Fitting a nanobody to a YgjP-like metallopeptidase domain

How does a binder cover greasy side chains while also satisfying the polar backbone beside them? That is the problem at this site on a bacterial YgjP-like metallopeptidase domain-containing protein, where helices bearing leucines and aromatic rings meet short loops. All complexes here are modeled, so every binding outcome is a prediction rather than a measurement.

Target sequence: MTTALRAKPVPTPLFKRRVDRWATKIGVQPKRVYVQAMRNKWASCSTAGRVYFSADLLSEPASFQDRVIAHELLHLLIPNHGALFKSFMNAYLPQGRAQRRDLACSRPGK

Starting nanobody: EVQLVESGGGVVQPGGSLRLSCVASRIGYKLLFMAWYRQTPGNQRDWLATIVIDGNTQYADSVKGRFTVSRDNAKNTVYLQMNSLRPEDTALYYCRDPLGDYWGQGTLVTVSS

Numbering runs sequentially along each chain, not by an antibody scheme. At the start, the binder's CDR2 lies across target G27, V28, Q29 and L77, while CDR1 and CDR3 reach target L84, F88 and Y92. Each step is compared with the working design, the best so far.

1. Does T50I make the binder less effective? Yes, predicted binding is far weaker. Binder T50 in CDR2 hydrogen-bonds to the backbone of target G27 and rests against G27 and L77. Isoleucine keeps the branching but lacks the hydroxyl, so loss of that bond is a likely cause, although the variant cannot be placed reliably.

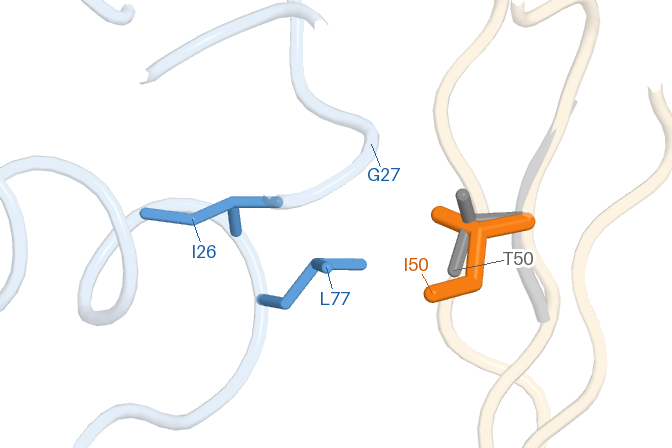
T50I overlaid on the earlier pose near target I26, G27 and L77, with the old side chain gray, the new one orange and target residues blue. The close-ups each come from a single predicted structure, whose polar contacts are dashed; a bond that most other predictions lack is treated as absent in the text.

2. Do V52L and Y59H together damage binding? They do; modeled binding suffers greatly. In CDR2, V52 leans on target L77 and Y59 only grazes target Q29. Leucine moves the branch point outward and may fit poorly, but with paired substitutions and an uncertain pose, neither can be singled out.

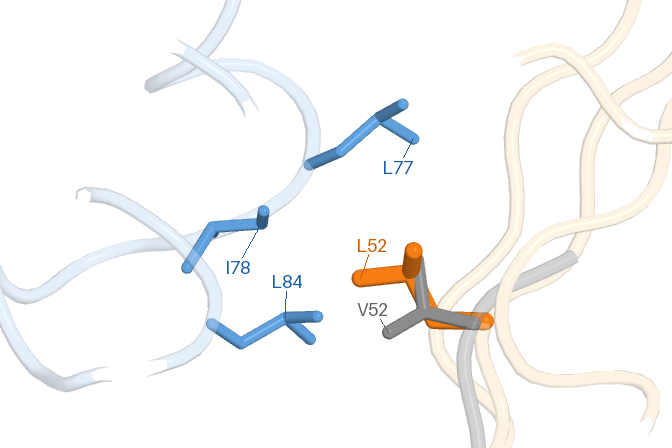
V52L beside target L77, I78 and L84.

3. Would T50N with R96K help or hurt the interaction? Hurt, and badly, in the prediction. Binder T50 bonds to the target G27 backbone, and R96 in CDR3 to target Y92. Both replacements are polar but differ in reach and geometry, so either bond could fail. No dependable pose emerges to settle the matter.

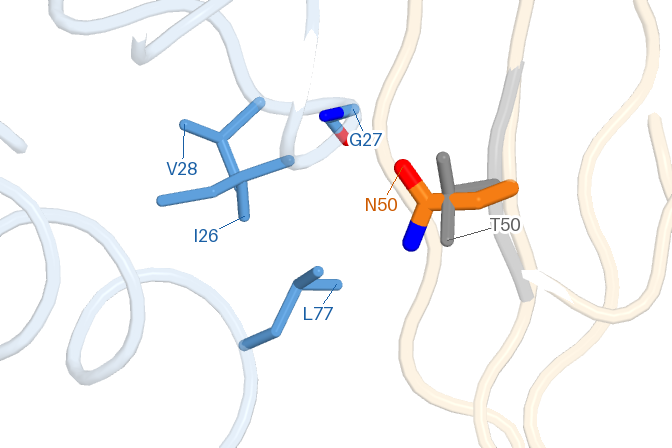
T50N overlaid on the earlier pose, with target I26, G27, V28 and L77.

4. Does Y59F render the binder less effective? No, it is predicted to be about equally effective. Either ring just brushes target Q29, suggesting that the hydroxyl matters little. Elsewhere, binder F33 gains target L84 and binder Q58 bonds to the target L76 backbone, while binder V52 loses target L77. The working design keeps Y59.

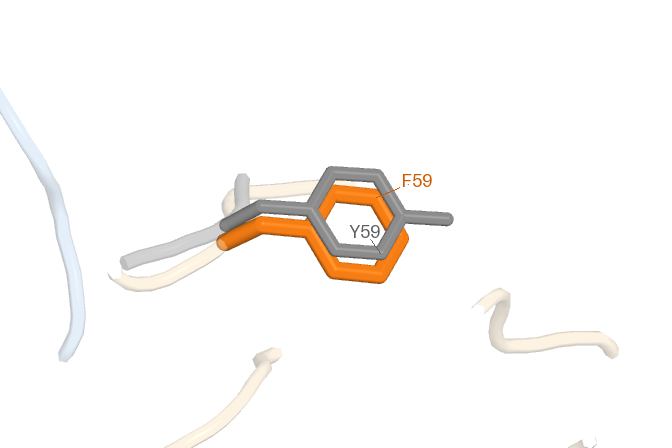
Y59F, with no target residue near enough to be drawn.

5. Is T50D damaging to binding? It is; computed binding falls sharply, leaving no trustworthy pose. Threonine can donate a hydrogen bond to the backbone of target G27, whereas charged aspartate cannot. Burying that charge beside target L77 would probably add to the cost.

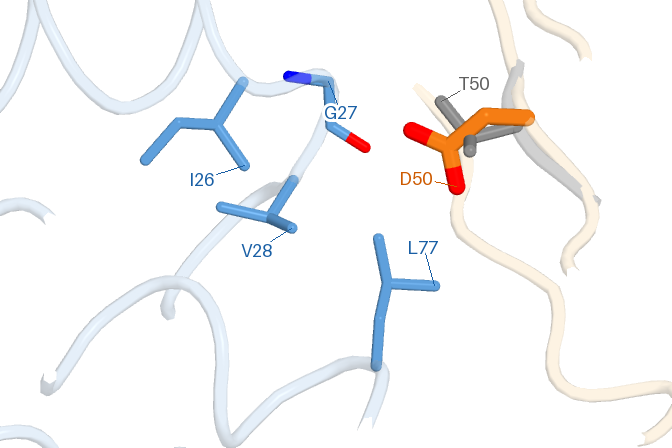
T50D overlaid on the earlier pose among target I26, G27, V28 and L77.

6. Would T50N with N56P help or hurt? The pair is predicted to hurt severely. Binder T50 and N56 hydrogen-bond to the target backbone at G27 and L77, respectively. Proline has no hydrogen-bond donor and constrains the loop, so both attachments may be disturbed, though the new arrangement is unresolved.

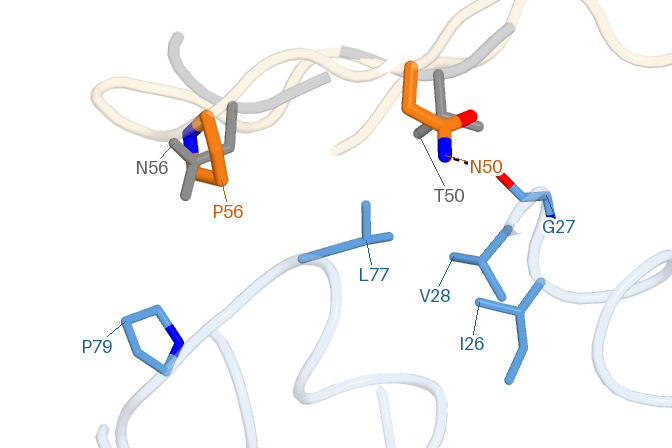
T50N and N56P with target I26, G27, V28, L77 and P79.

7. Do F33Y and R96I make the binder less effective? Yes, predicted binding is weaker. F33 in CDR1 sits against target L77 and F88, a greasy setting for an added hydroxyl, and isoleucine cannot reproduce the bond from binder R96 to target Y92. Either could be responsible, and the variant's pose is uncertain.

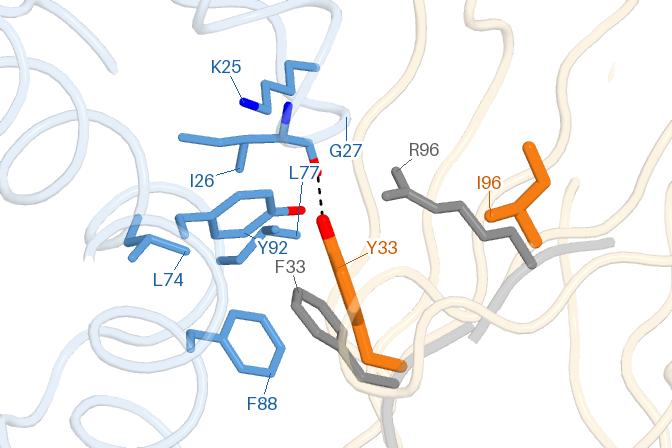
F33Y and R96I with target K25, I26, G27, L74, L77, F88 and Y92.

8. Does P98E damage binding? It does, heavily, according to the model. P98 in CDR3 lies against the rings of target F88 and Y92. Glutamate yields no convincing placement, plausibly because it brings charge to an aromatic patch and removes proline's restraint on the loop.

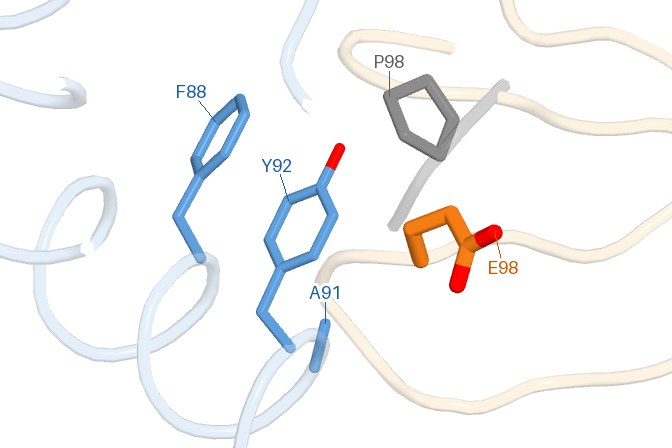
P98E near target F88, A91 and Y92.

9. Would V52F help or hurt the interaction? Hurt, with a large predicted loss. Binder V52 meets target L77 with a compact side chain. Phenylalanine is also hydrophobic, but its rigid ring may be too bulky here, an inference with no reliable pose to check it against.

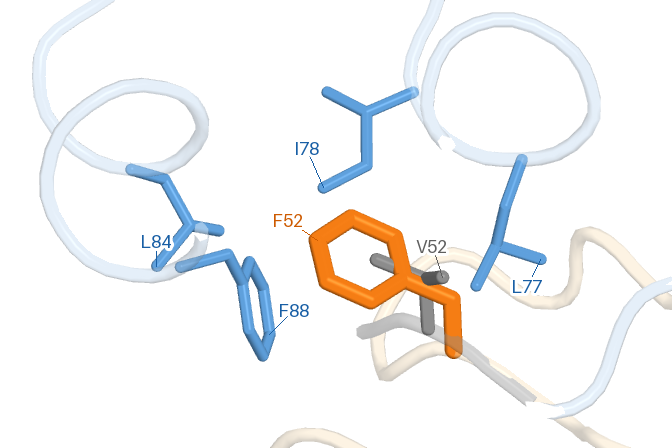
V52F near target L77, I78, L84 and F88.

10. Does V52I leave the binder less effective? No, it is predicted to be more effective, and I52 enters the working design. Isoleucine holds target L77 and also reaches L84, apparently adding length while preserving valine's branching near the backbone. Binder F33 gains target L74, and binder Q58 bonds to the target L76 backbone, while binder L32 and P98 ease away from target L84 and F88, respectively.

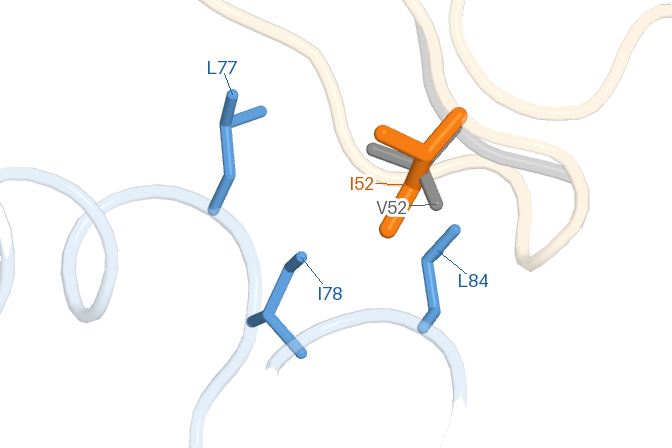
V52I beside target L77, I78 and L84.

11. Does L99Q harm binding? It doesn't; predicted binding is about level, and L99 stays. This CDR3 leucine presses on target F88, whereas glutamine only skims S87 and A91. Contacts from binder F33 to target L74 and binder I52 to target L84 also go, as does the bond from binder R96 to target Y92. The contacts do not explain why this costs so little.

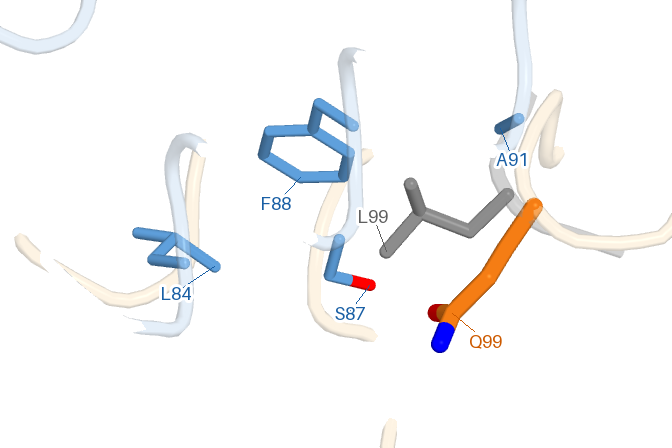
L99Q with target L84, S87, F88 and A91.

12. Would I52L help or hurt? Hurt; modeled binding drops steeply and the pose becomes uncertain. Binder I52 spans target L77 and L84. Leucine has the same size and similar greasiness, so shape is the likely issue: valine and isoleucine branch at the first side-chain carbon, while leucine and phenylalanine do not.

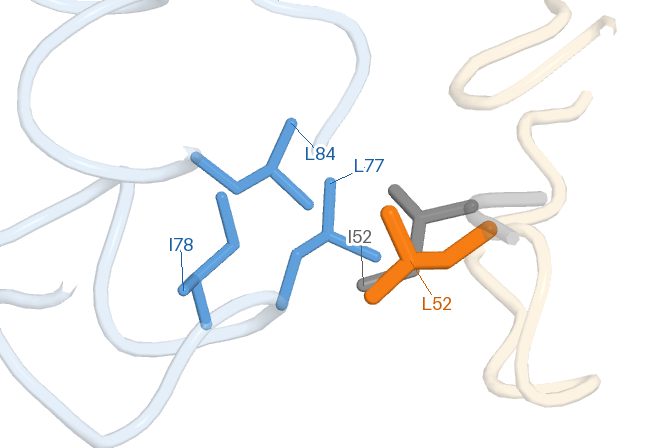
I52L beside target L77, I78 and L84.

13. Does L99V make the binder less effective? Yes, it is expected to bind less well. Both side chains contact target F88, so the contacts offer no clear reason. Since glutamine is tolerated, length or the absence of branching near the backbone may matter more here than hydrophobicity.

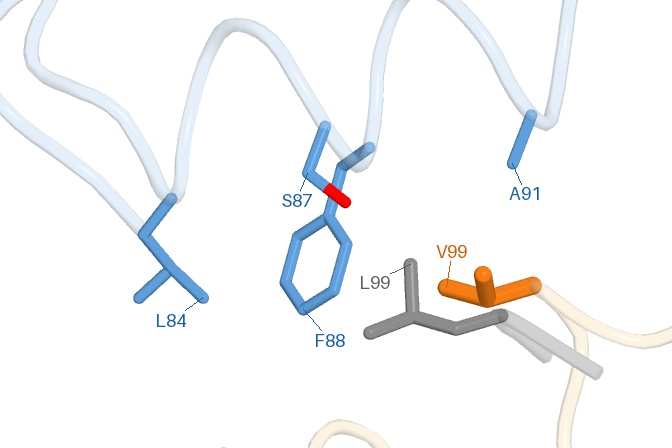
L99V with target L84, S87, F88 and A91.

14. Is T57I damaging to binding? It is; predicted binding suffers greatly, with no dependable pose. T57 in CDR2 makes only glancing contact with target L77, too little to explain the loss. It may help to position its hydrogen-bonding neighbors, binder N56 and Q58.

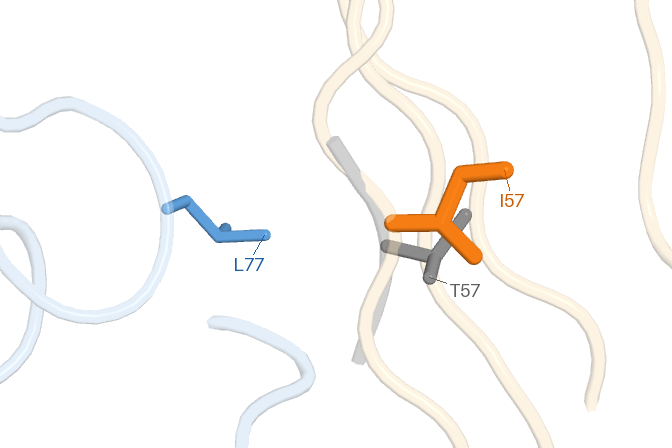
T57I next to target L77.

15. Would F33A help or hurt the interaction? Help, the model predicts, and A33 joins the working design. Binder F33 touches target L74, L77, I78 and F88, of which alanine retains only F88. Binder I52 and P98 now reach that ring too, and binder Q58 settles against target L76. In exchange, binder T50 loses target L77, binder P98 loses target Y92, and binder Y37 loses a bond to the target T24 backbone. Removing bulk perhaps lets the neighbors seat better.

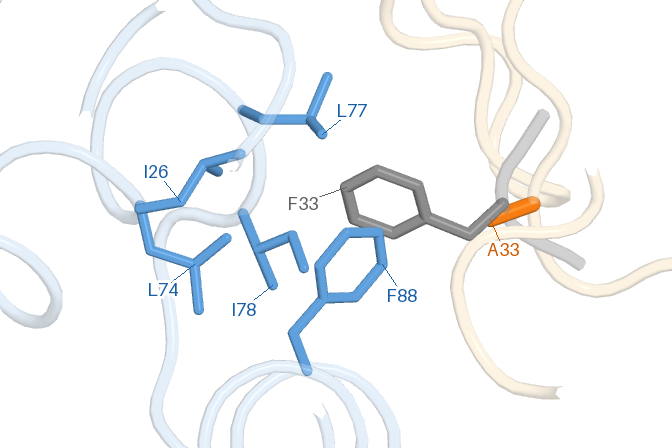
F33A among target I26, L74, L77, I78 and F88.

16. Does R96I render the binder less effective? Yes, far less in the prediction. Binder R96 now only brushes target K25 and Y92, so direct contacts hardly account for this, and the variant has no secure placement. Arginine's charge or its support of the CDR3 shape may be what matters.

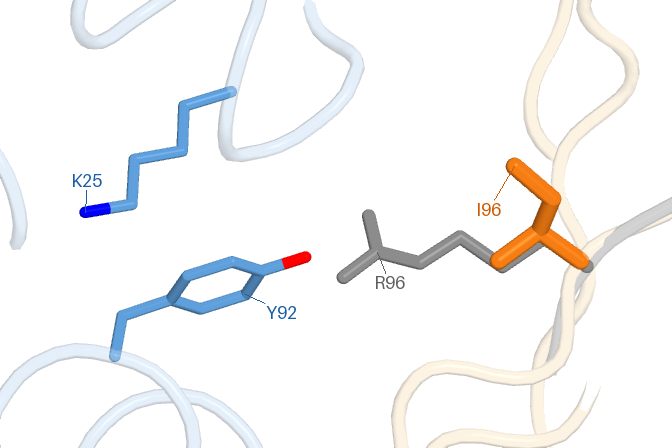
R96I overlaid on the earlier pose beside target K25 and Y92.

17. Do L32I and L99P damage binding? They do; computed binding declines. Binder position 32 goes from grazing target L84 to lying against F88, while position 99 keeps target F88 but loses S87. Binder Y37 and T50 recover contacts, but binder I52, Q58 and P98 lose their packing against target L84, L76 and F88, respectively. Proline may reshape CDR3, though its effect is not isolated.

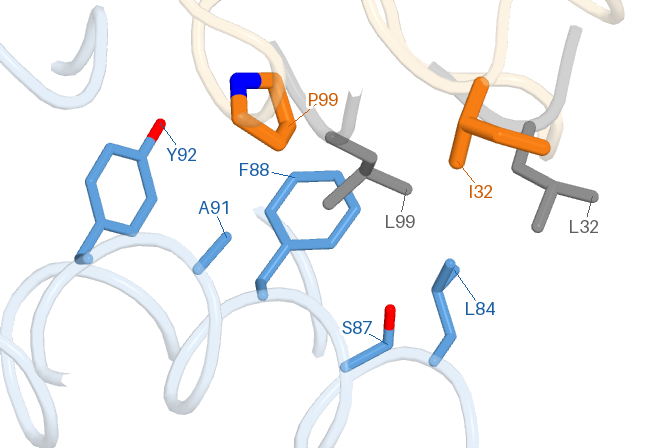
L32I and L99P with target L84, S87, F88, A91 and Y92.

18. Would L32E with P98M help or hurt? Help; predicted binding improves, and both enter the working design. Binder E32, like the leucine before it, scarcely meets target L84. Binder M98 keeps target F88, reaches I26 and bonds through its own backbone to Y92, plausibly using the amide hydrogen that proline lacks. Binder T50 regains target L77 as binder I52 leaves target F88. The contacts point toward methionine, but the gain belongs to the pair.

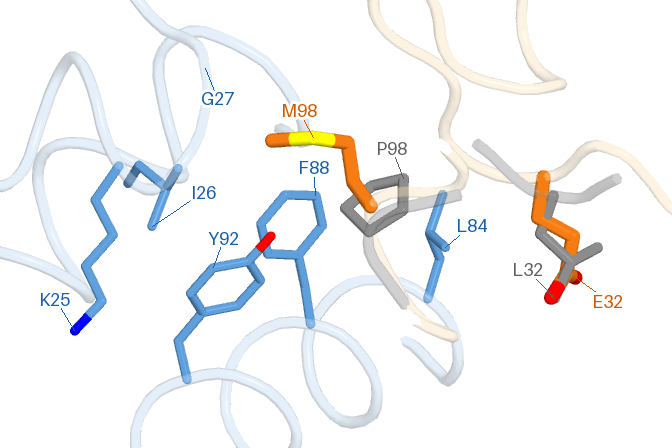
L32E and P98M with target K25, I26, G27, L84, F88 and Y92.

19. Do Q58N and M98A make the binder less effective? Yes, modeled binding is far weaker. Binder N58 keeps target V28 and the bond to the Q29 backbone, but loses L76, including its backbone bond, and L77. Binder A98 keeps target F88 and the Y92 bond but loses I26. A renewed bond from binder R96 to target Y92 does not compensate. Both substitutions shorten a side chain, so lost reach at either could be the cause.

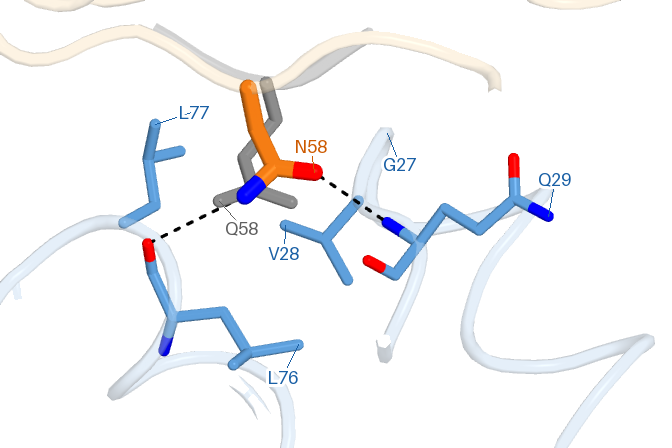
Q58N with target G27, V28, Q29, L76 and L77.

The best design overall comes from step 18 and carries L32E, F33A, V52I and P98M. It is predicted to bind far better than the start, with a confidently modeled interface.

Final sequence: EVQLVESGGGVVQPGGSLRLSCVASRIGYKLEAMAWYRQTPGNQRDWLATIIIDGNTQYADSVKGRFTVSRDNAKNTVYLQMNSLRPEDTALYYCRDMLGDYWGQGTLVTVSS

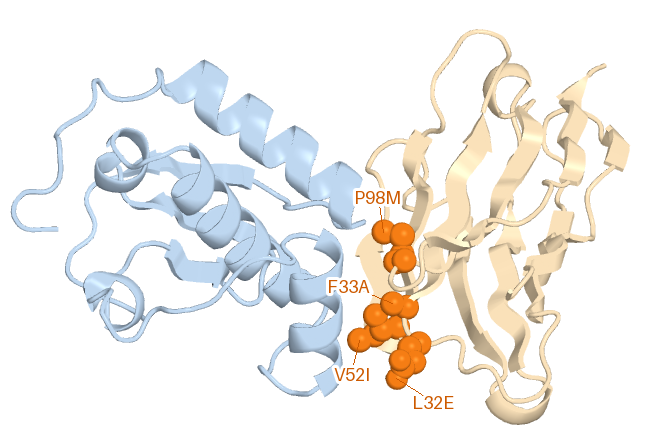
The whole final complex, with the target pale blue, the binder pale orange and side chains that differ from the start as orange spheres.

What does this target want from a binder? The predictions favor a CDR2 whose polar side chains meet the target backbone: binder T50 at target G27, binder N56 at target L77, and the longer binder Q58 bridging target Q29 and L76. Beside them, binder position 52 does best with isoleucine, branched near the backbone and long enough to span target L77 and L84. Framework W47 and D61 also contact the target loop around Q29, though neither is varied.

Around target F88, the predictions favor a small residue at binder 33, a long, flexible, nonpolar one at 98 (methionine, tested alongside E32), and leucine or glutamine at 99. They also favor keeping binder T57 and R96 despite their sparse contacts. On the binder, they argue against replacing T50, putting leucine or phenylalanine at 52, glutamate at 98 or valine at 99, and shortening 58 and 98 together.